The target is a helix-turn-helix domain protein from the Terrabacteria group: MEEKTVGQMIAEAREKAGLSKNQLGELAGVSHTEISRIESGEREIPNPKTLRKISKHIGVNYNDLMYAAGLGMQVTPLNPFLKRYYSTLKGAELDEALINTLGSIDNWNALVKSLKKRLDDNDILENEKEVVLQTIEDTEYQINSANEIVKLLHSAKTKERIENERKD

The starting design is a 73-residue minibinder: MTREEFVEILKQAMKEHPEEEELNVFTDEELEERVKRFSDRDFRMLAKMAEVADGDLEDLKQVMIHVPKPPPQ

Computed backbone of the complex, before any changes:
């Protein structure tokens, strides 16, 4: 079974709710042009704050939209618990965590790029500009947090390599 | 750990600590639905975090942070 894109989910639910793109855009704080870009997939990674407002008005779960957009589980700043968690990872689990964290960084970098591109759009609303700028700042903070996690994972890989060499 | 086992760990903690607002964010049904929707990759991360928490209340609060919160009413 083919999975729906975030744009397809929105288009279908918007039509079921009886809303035009103009009406949804007004409710979500963006232009109808940006709604069209999101639905068509031209906006590959929509602003999470736009997705939150959309979800409220078309009856789609916000987390489902986020997951479909590749923006699923958030990375929190490192704390003592997370340091313990990452420090327990070895072998395949360590490799998987590293791959997943790097993939998340790639996705968030793509979101920042998408948000910066939105700032240059002619249709961007004045109130929307501040929301986009704040979203960029929040996303860059998440990237920094994920980079700290990568450092821990790399350190764990180094310790694993040294330990294996000592057994020789 | 299965998704059902993970959910039961959190449900038990919620039941034992009804006063903990940071832990009691979802109804049992909401928690079940959210955990069901995680990808296998994301769930493996949550399951490992729950193993590291090993029943500790403050650590389980941290695990709950990674379960997406419901939209505001």
């Amino acid at each position: 079974m083919e999975e729906k894109t975030v744009g397809q989910m929105i288009a279908e639910a918007r039509e079921k709710a009886g809303l035009s793109k103009n009406q949804l855009g007004e409710l979500a704080g963006v232009s109808h042009t940006e709604i069209s870009r999101i639905e068509s997939g031209e906006r590959e990674i929509p602003n999470p704050k736009t997705l939150r407002k959309i979800s409220k008005h078309i009856g789609v779960n916000y987390n489902d939209l986020m997951y479909a957009a590749g923006l699923g589980m958030q990375v929190t700043p490192l704390n003592p618990f997370l340091k313990r968690y990452y420090s327990t990872l070895k072998g395949a689990e360590l490799d998987e965590a590293l791959i997943n964290t790097l993939g998340s960084i790639d996705n968030w970098n793509a979101l920042v790029k998408s948000l910066k591109k939105r700032l240059d759009d002619n249709d961007i609303l004045e109130n929307e500009k501040e929301v986009v700028l704040q979203t960029i700042e929040d996303t860059e903070y998440q990237i920094n947090s994920a980079n700290e996690i990568v450092k821990l994972l790399h350190s764990a890989k180094t310790k694993e390599r040294i330990e294996n060499e000592r057994k020789d | 750990m299965t998704r059902e086992e993970f959910v039961e760990i959190l449900k038990q903690a919620m039941k034992e600590h009804p006063e903990e607002e940071e832990l009691n964010v979802f109804t049992d049904e909401e928690l079940e639905e959210r955990v069901k929707r995680f990808s296998d990759r994301d769930f493996r991360m949550l399951a490992k975090m729950a193993e590291v928490a090993d029943g500790d209340l403050e650590d389980l609060k941290q695990v709950m942070i990674h379960v997406p919160k419901p939209p505001p009413q």

The site centers on two aromatic target residues, Phe81 and Tyr85. Binder Met49 and Val52 in helix 3 rest against both, while Asp59, Gln62 and Val63 in helix 4 gather around the phenylalanine. Target Asp64, Arg84, Glu93 and Glu96 form salt bridges with the binder.

All structures and effects here come from computation, not experiment. Each variant mutates the parent, meaning the best binder so far. Residues belong to the binder unless marked as the target's.

## Variant 1

Is Val63→Tyr harmful or helpful to the complex?

Prediction: Very harmful. Val63 in helix 4 sits against target Phe81, and with tyrosine there, no reliable binding pose emerges. The large phenol ring probably cannot fit where the compact valine does.

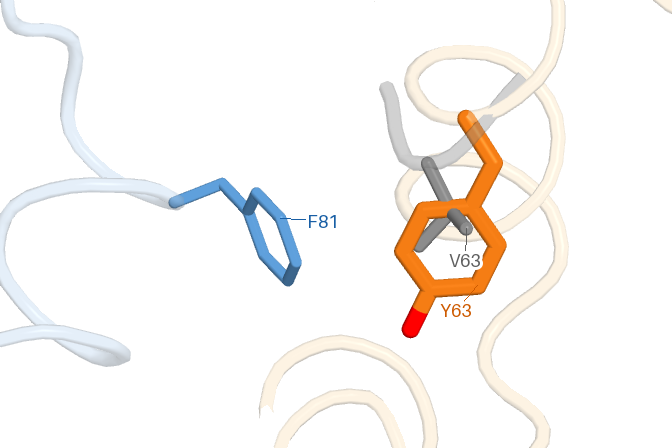
Val63→Tyr overlaid on the parent's pose near target Phe81, with the old side chain gray, the new one orange and target residues blue. Here and below, any dashes link polar atoms that lie close in one sampled model; the text counts only contacts that most of the models share.

## Variant 2

What follows for binding from Arg34→Ile + Leu46→Gln + Val63→Leu?

Prediction: Decline. The binder's placement becomes uncertain. Arg34 in helix 2 and Leu46 in helix 3 lack consistent target contacts in the parent, whereas Val63 meets target Phe81. Leucine may fit that ring poorly, or polar Gln46 may unsettle the fold, but the effects cannot be separated.

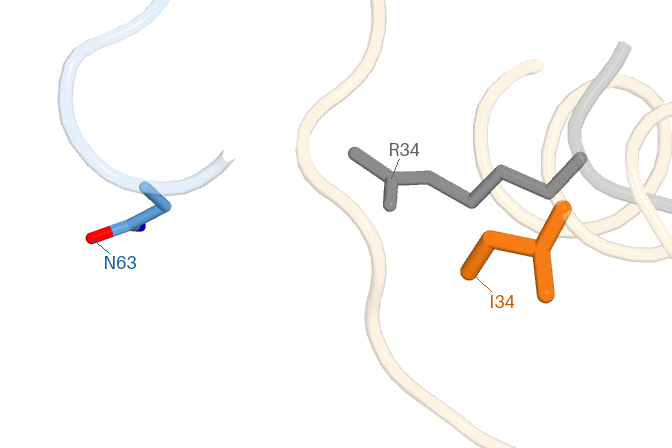
Arg34→Ile, with target Asn63.

## Variant 3

True or false: Arg44→Gln + Met45→Ala + Gln62→Arg would outperform the parent?

Prediction: False, it would fall far short. In the parent, Arg44 pairs with target Glu96, Met45 lies against target Met73, and Gln62 hydrogen-bonds to target Asn79 while touching target Phe81. The variant has no dependable pose, plausibly because it disturbs a salt bridge, nonpolar packing and a hydrogen bond together.

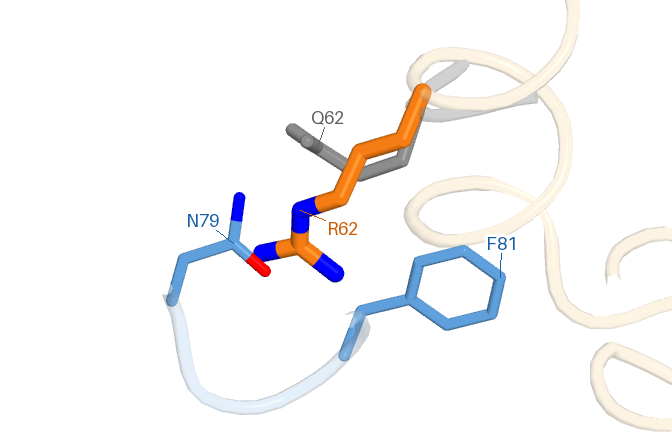
Gln62→Arg overlaid on the parent's pose, with target Asn79 and Phe81.

## Variant 4

Plainly, does Ala53→Leu help or harm binding?

Prediction: It harms, severely. Ala53 in helix 3 only grazes target Phe81, and the leucine variant cannot be placed with confidence. A light contact need not mean spare room: the larger side chain may crowd the ring or the binder's own helices.

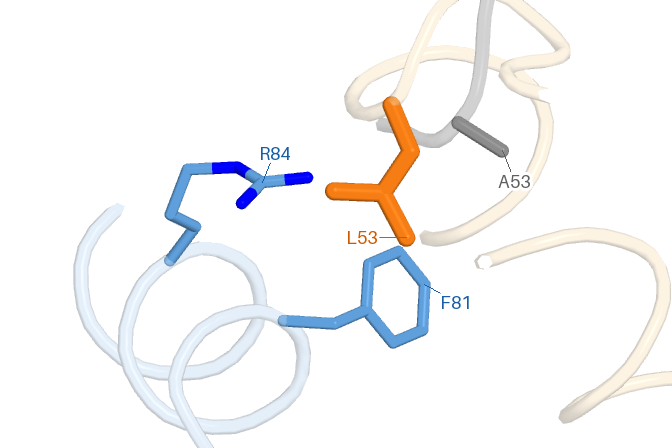
Ala53→Leu overlaid on the parent's pose, with target Phe81 and Arg84.

## Variant 5

What is the verdict on Arg37→Lys + Met45→Lys + Lys48→Glu?

Prediction: Strongly detrimental. In the parent, Arg37 pairs with target Asp64, Met45 meets target Met73, and Lys48 lies along target Tyr85 and Leu89 to reach target Glu93. No convincing pose survives. Glu48 could repel its former acidic partner, although a new charge at the nonpolar Met45 contact is also suspect.

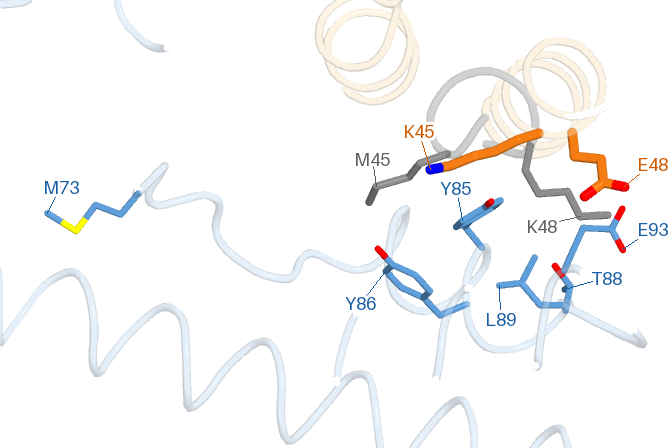
Lys48→Glu + Met45→Lys, with target Met73, Tyr85, Leu89 and Glu93.

## Variant 6

Is Lys48→Arg harmful or helpful to the complex?

Prediction: Helpful. This helix 3 position keeps its packing against target Tyr85 and its salt bridge to target Glu93. It gives up target Leu89 but gains hydrogen bonds to both the backbone and side chain of target Thr88. Arginine's broad guanidinium group probably serves more partners at once than lysine's amine can. Arg48 is carried forward.

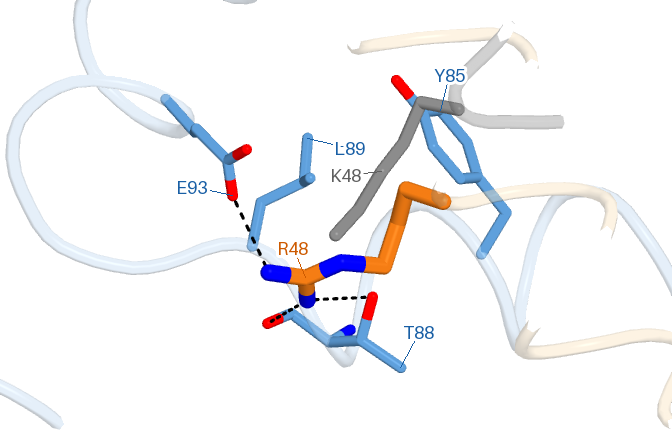
Lys48→Arg, with target Tyr85, Thr88, Leu89 and Glu93.

## Variant 7

What verdict describes the effect of Arg41→Pro + Arg44→Tyr + Gln62→Asn?

Prediction: Decline. The drop is steep and the pose unresolved. In the parent, Arg41 hydrogen-bonds to target Asn100, Arg44 pairs with target Glu96, and Gln62 reaches target Asn79 and Phe81. Proline cannot donate a hydrogen bond, tyrosine lacks the charge, and asparagine is shorter than glutamine, so any of them could contribute.

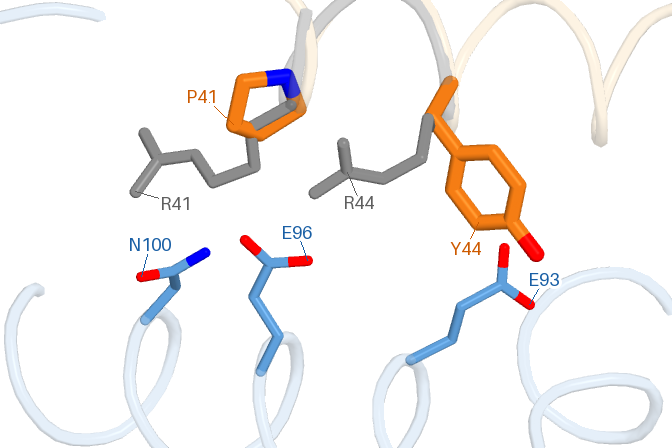
Arg41→Pro + Arg44→Tyr overlaid on the parent's pose, with target Glu93, Glu96 and Asn100.

## Variant 8

True or false: Arg48→Trp + Val63→Ser + His66→Gln would beat the parent?

Prediction: False, it would do far worse. No trustworthy pose remains. Tryptophan cannot reproduce Arg48's polar network with target Thr88 and Glu93, and serine offers target Phe81 less nonpolar surface. These seem likelier causes than replacing His66, which only brushes target Tyr85's neighbor Leu82 and target Thr76, but none is isolated.

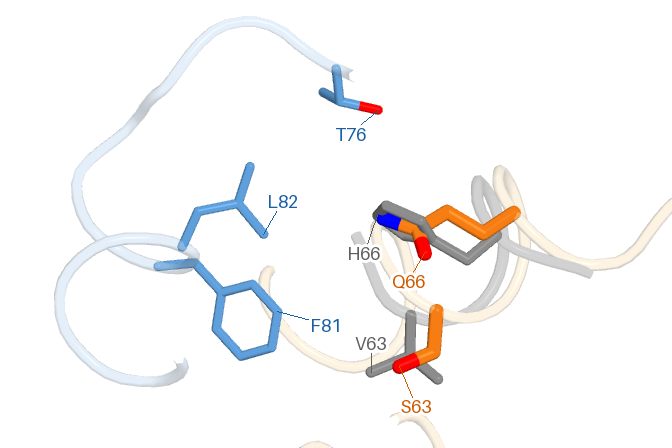
His66→Gln + Val63→Ser overlaid on the parent's pose, with target Thr76, Phe81 and Leu82.

## Variant 9

Put simply, does Pro70→Val help or harm binding?

Prediction: It helps. Pro70, in the C-terminal loop, has no lasting target contact, and valine only skims target Met73. Its neighbors gain more: Lys69 hydrogen-bonds to target Thr76 and Pro71 settles against target Tyr67, although Met45 loosens from target Tyr85. Removing proline's backbone constraint may let the tail lie better along the target. Val70 joins Arg48 in the parent.

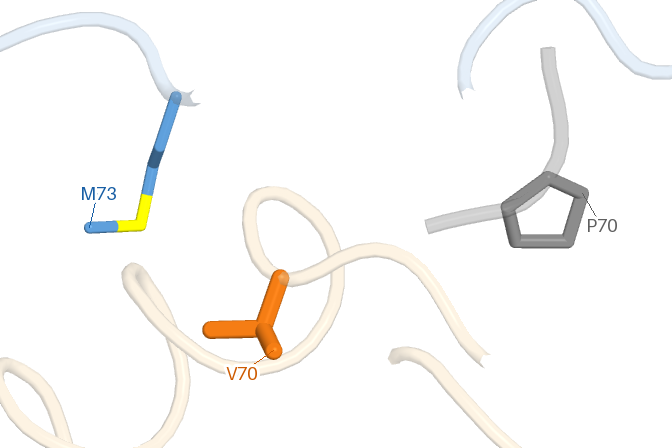
Pro70→Val near target Met73, with the old binder overlaid on the new pose.

## Variant 10

What is the verdict on Met45→Lys + Met49→Lys + Asp59→Asn?

Prediction: Highly detrimental. In this parent Met45 merely grazes target Tyr85, but Met49 covers both target aromatics, and Asp59 touches target Phe81 while pairing with target Arg84. The variant finds no clear pose, perhaps because it puts charge on a nonpolar patch while removing a salt bridge.

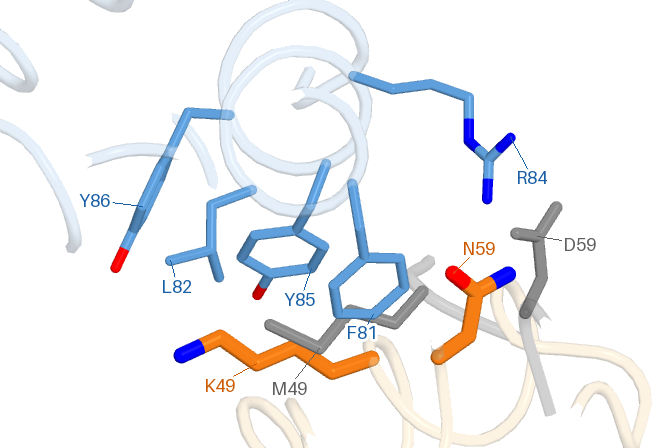
Met49→Lys + Asp59→Asn, with target Phe81, Arg84 and Tyr85.

## Variant 11

Is His66→Glu harmful or helpful to the complex?

Prediction: Neither; roughly neutral. His66 in helix 4 now hydrogen-bonds to target Thr76 and leans on it and target Leu82. Glutamate keeps the hydrogen bond without the packing, suggesting that the ring is dispensable. The parent is unchanged.

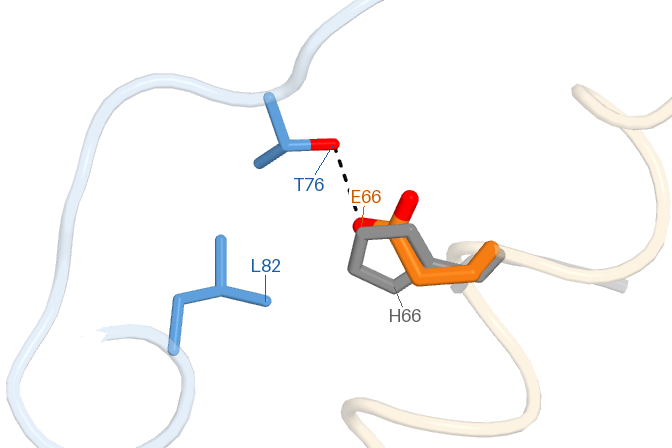
His66→Glu, with target Thr76 and Leu82.

## Variant 12

What is the consequence of Arg41→Trp + Val52→Met + Val63→Arg?

Prediction: Decline. It is a large one, leaving no credible pose. In the parent, Arg41 contacts target Glu96 and Asn100, Val52 nestles among target Phe81, Arg84 and Tyr85, and Val63 lightly touches target Phe81. Enlarging both valines may overcrowd the aromatic patch, though Trp41 could share the blame.

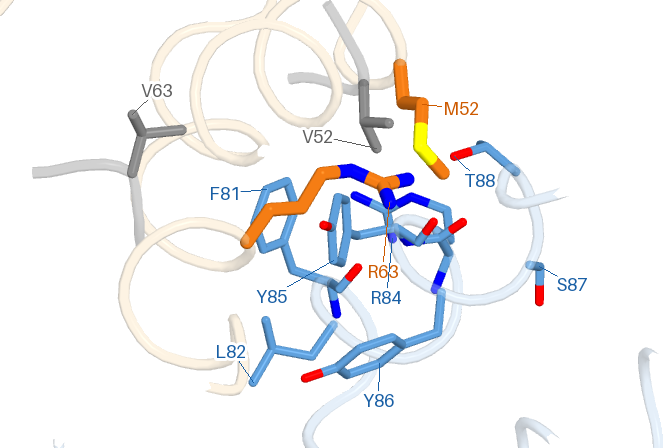
Val52→Met + Val63→Arg overlaid on the parent's pose, with target Phe81, Leu82, Arg84 and Tyr85.

## Variant 13

True or false: Met14→Lys would outperform the parent?

Prediction: False, the two would roughly tie. Neither side chain at this helix 1 position engages the target consistently, which probably explains the tolerance. Met14 stays.

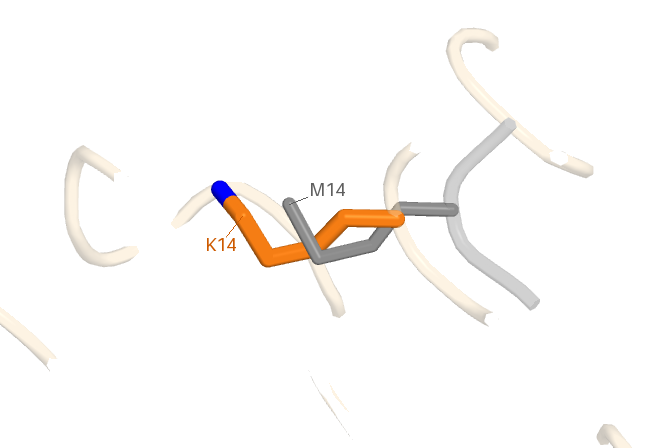
Met14→Lys, with no target residue near enough to draw.

## Variant 14

Plainly, does Arg41→Ser help or harm binding?

Prediction: Neither, really. Arg41 in helix 3 rests against target Glu96 and hydrogen-bonds to target Asn100. Serine instead hydrogen-bonds to target Glu96, apparently an even trade. The parent keeps arginine.

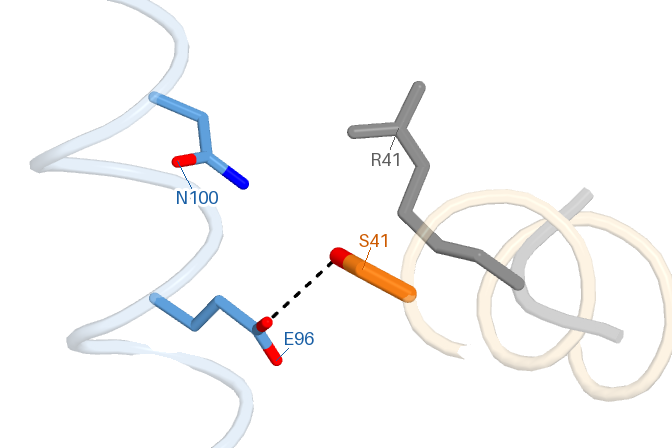
Arg41→Ser, with target Glu96 and Asn100.

## Variant 15

What is the verdict on Arg41→Lys + Ala53→Gln + Gln62→Asn?

Prediction: Severely detrimental. The binder cannot be reliably positioned. Since position 41 tolerates serine, suspicion falls on the other mutations. Gln53 may crowd target Phe81, as proposed for leucine, and Asn62 may fall short of target Asn79.

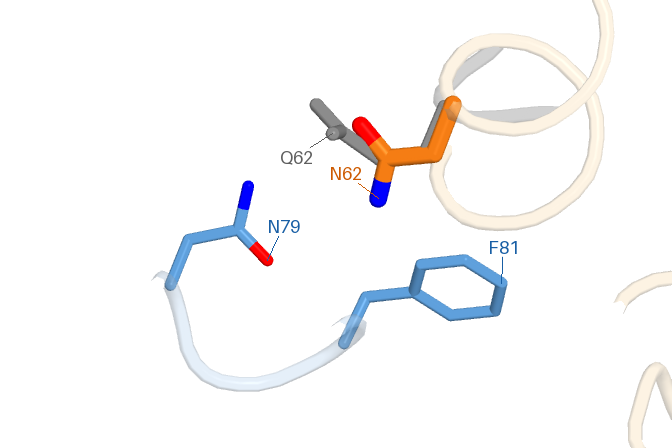
Gln62→Asn overlaid on the parent's pose, with target Asn79 and Phe81.

## Variant 16

Is Arg34→Ser harmful or helpful to the complex?

Prediction: Neither; about neutral. Neither residue holds a steady target contact, yet the pose shifts. Arg37 gains a salt bridge to target Asp64, Phe38 meets target Met73, and the Ser39 backbone hydrogen-bonds to target Tyr67. Meanwhile Lys69 and Pro71 lose target Thr76 and Tyr67, respectively. Gains and losses seem to cancel, and Arg34 stays.

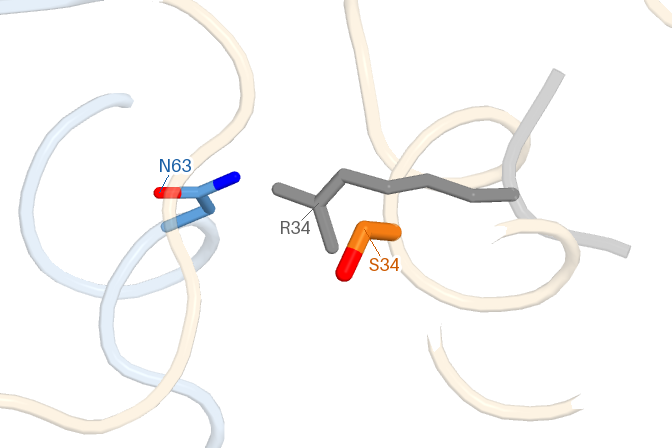
Arg34→Ser, with target Asn63.

## Variant 17

What verdict sums up Ala53→Thr?

Prediction: Decline. Threonine presses against target Phe81, which alanine only grazes, so added contact does not explain the result. Its branched, polar side chain may suit this helical position poorly. Along with the leucine and glutamine variants, this suggests that position 53 should stay small.

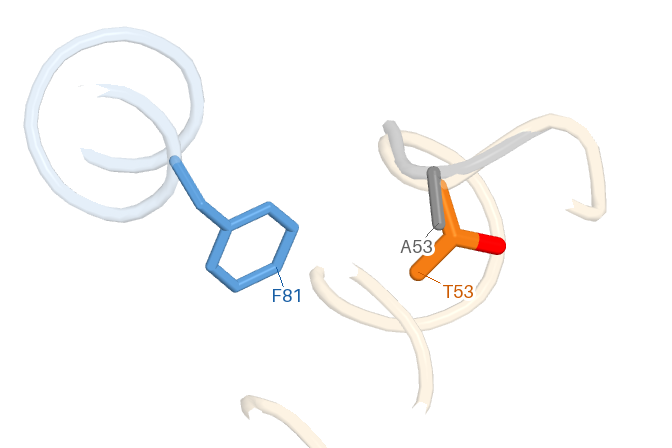
Ala53→Thr, with target Phe81.

## Variant 18

True or false: Asn24→Asp + His66→Glu + Pro68→Ala would outperform the parent?

Prediction: True, by a wide margin. Loop position 24 has no regular target contact before or after. Glu66 keeps the hydrogen bond to target Thr76 and sheds histidine's packing, a neutral change on its own. Pro68 in helix 4 scarcely reaches target Asn63, whereas the Ala68 backbone hydrogen-bonds to target Asn61 and Asn63. Replacing proline restores a backbone NH and relaxes the local geometry, a plausible source of the gain, though no variant tests it alone. All three mutations are kept.

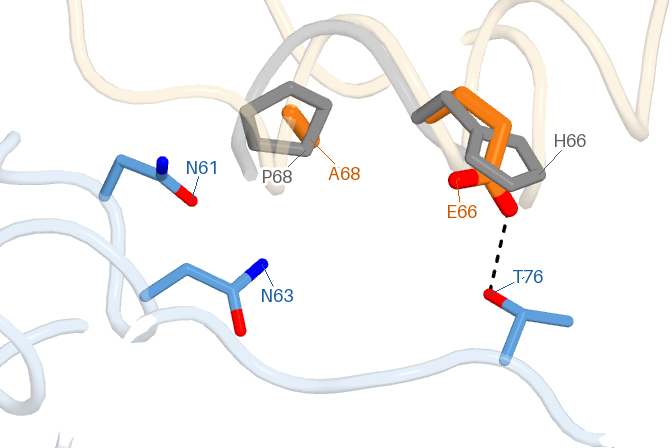
Pro68→Ala + His66→Glu near target Asn61, Asn63 and Thr76, with the old binder overlaid on the new pose.

## What this target wants

The best design overall is variant 18: MTREEFVEILKQAMKEHPEEEELDVFTDEELEERVKRFSDRDFRMLARMAEVADGDLEDLKQVMIEVAKVPPQ

It carries Asn24→Asp + Lys48→Arg + His66→Glu + Pro68→Ala + Pro70→Val. Its interface is modelled with confidence, and it is predicted to bind far better than the starting design.

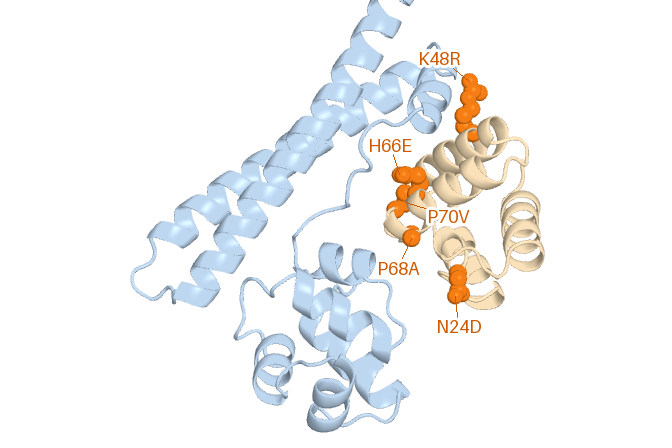
The final complex, with the target pale blue, the binder pale orange and side chains that differ from the start as orange spheres.

The predictions favor a close nonpolar fit around target Phe81 and Tyr85, supplied by Met49, compact valines at 52 and 63, and a small alanine at 53. Around that center they favor complementary polar groups: Arg48 for target Thr88 and Glu93, Arg44 for target Glu96, Asp59 for target Arg84, and Gln62 for target Asn79. Support for positions 44, 49, 52, 59 and 62 is less direct, since they change only in combinations.

Positions 41 and 66 accept other hydrogen-bonding side chains. Toward the C-terminus, the favored designs replace the prolines at 68 and 70, with the Ala68 backbone bonding to target Asn61 and Asn63, Lys69 reaching target Gln74 and Thr76, and Pro71 resting on target Tyr67 and Met73. The predictions argue against adding bulk or charge at the nonpolar center, and against giving up the salt bridges around it.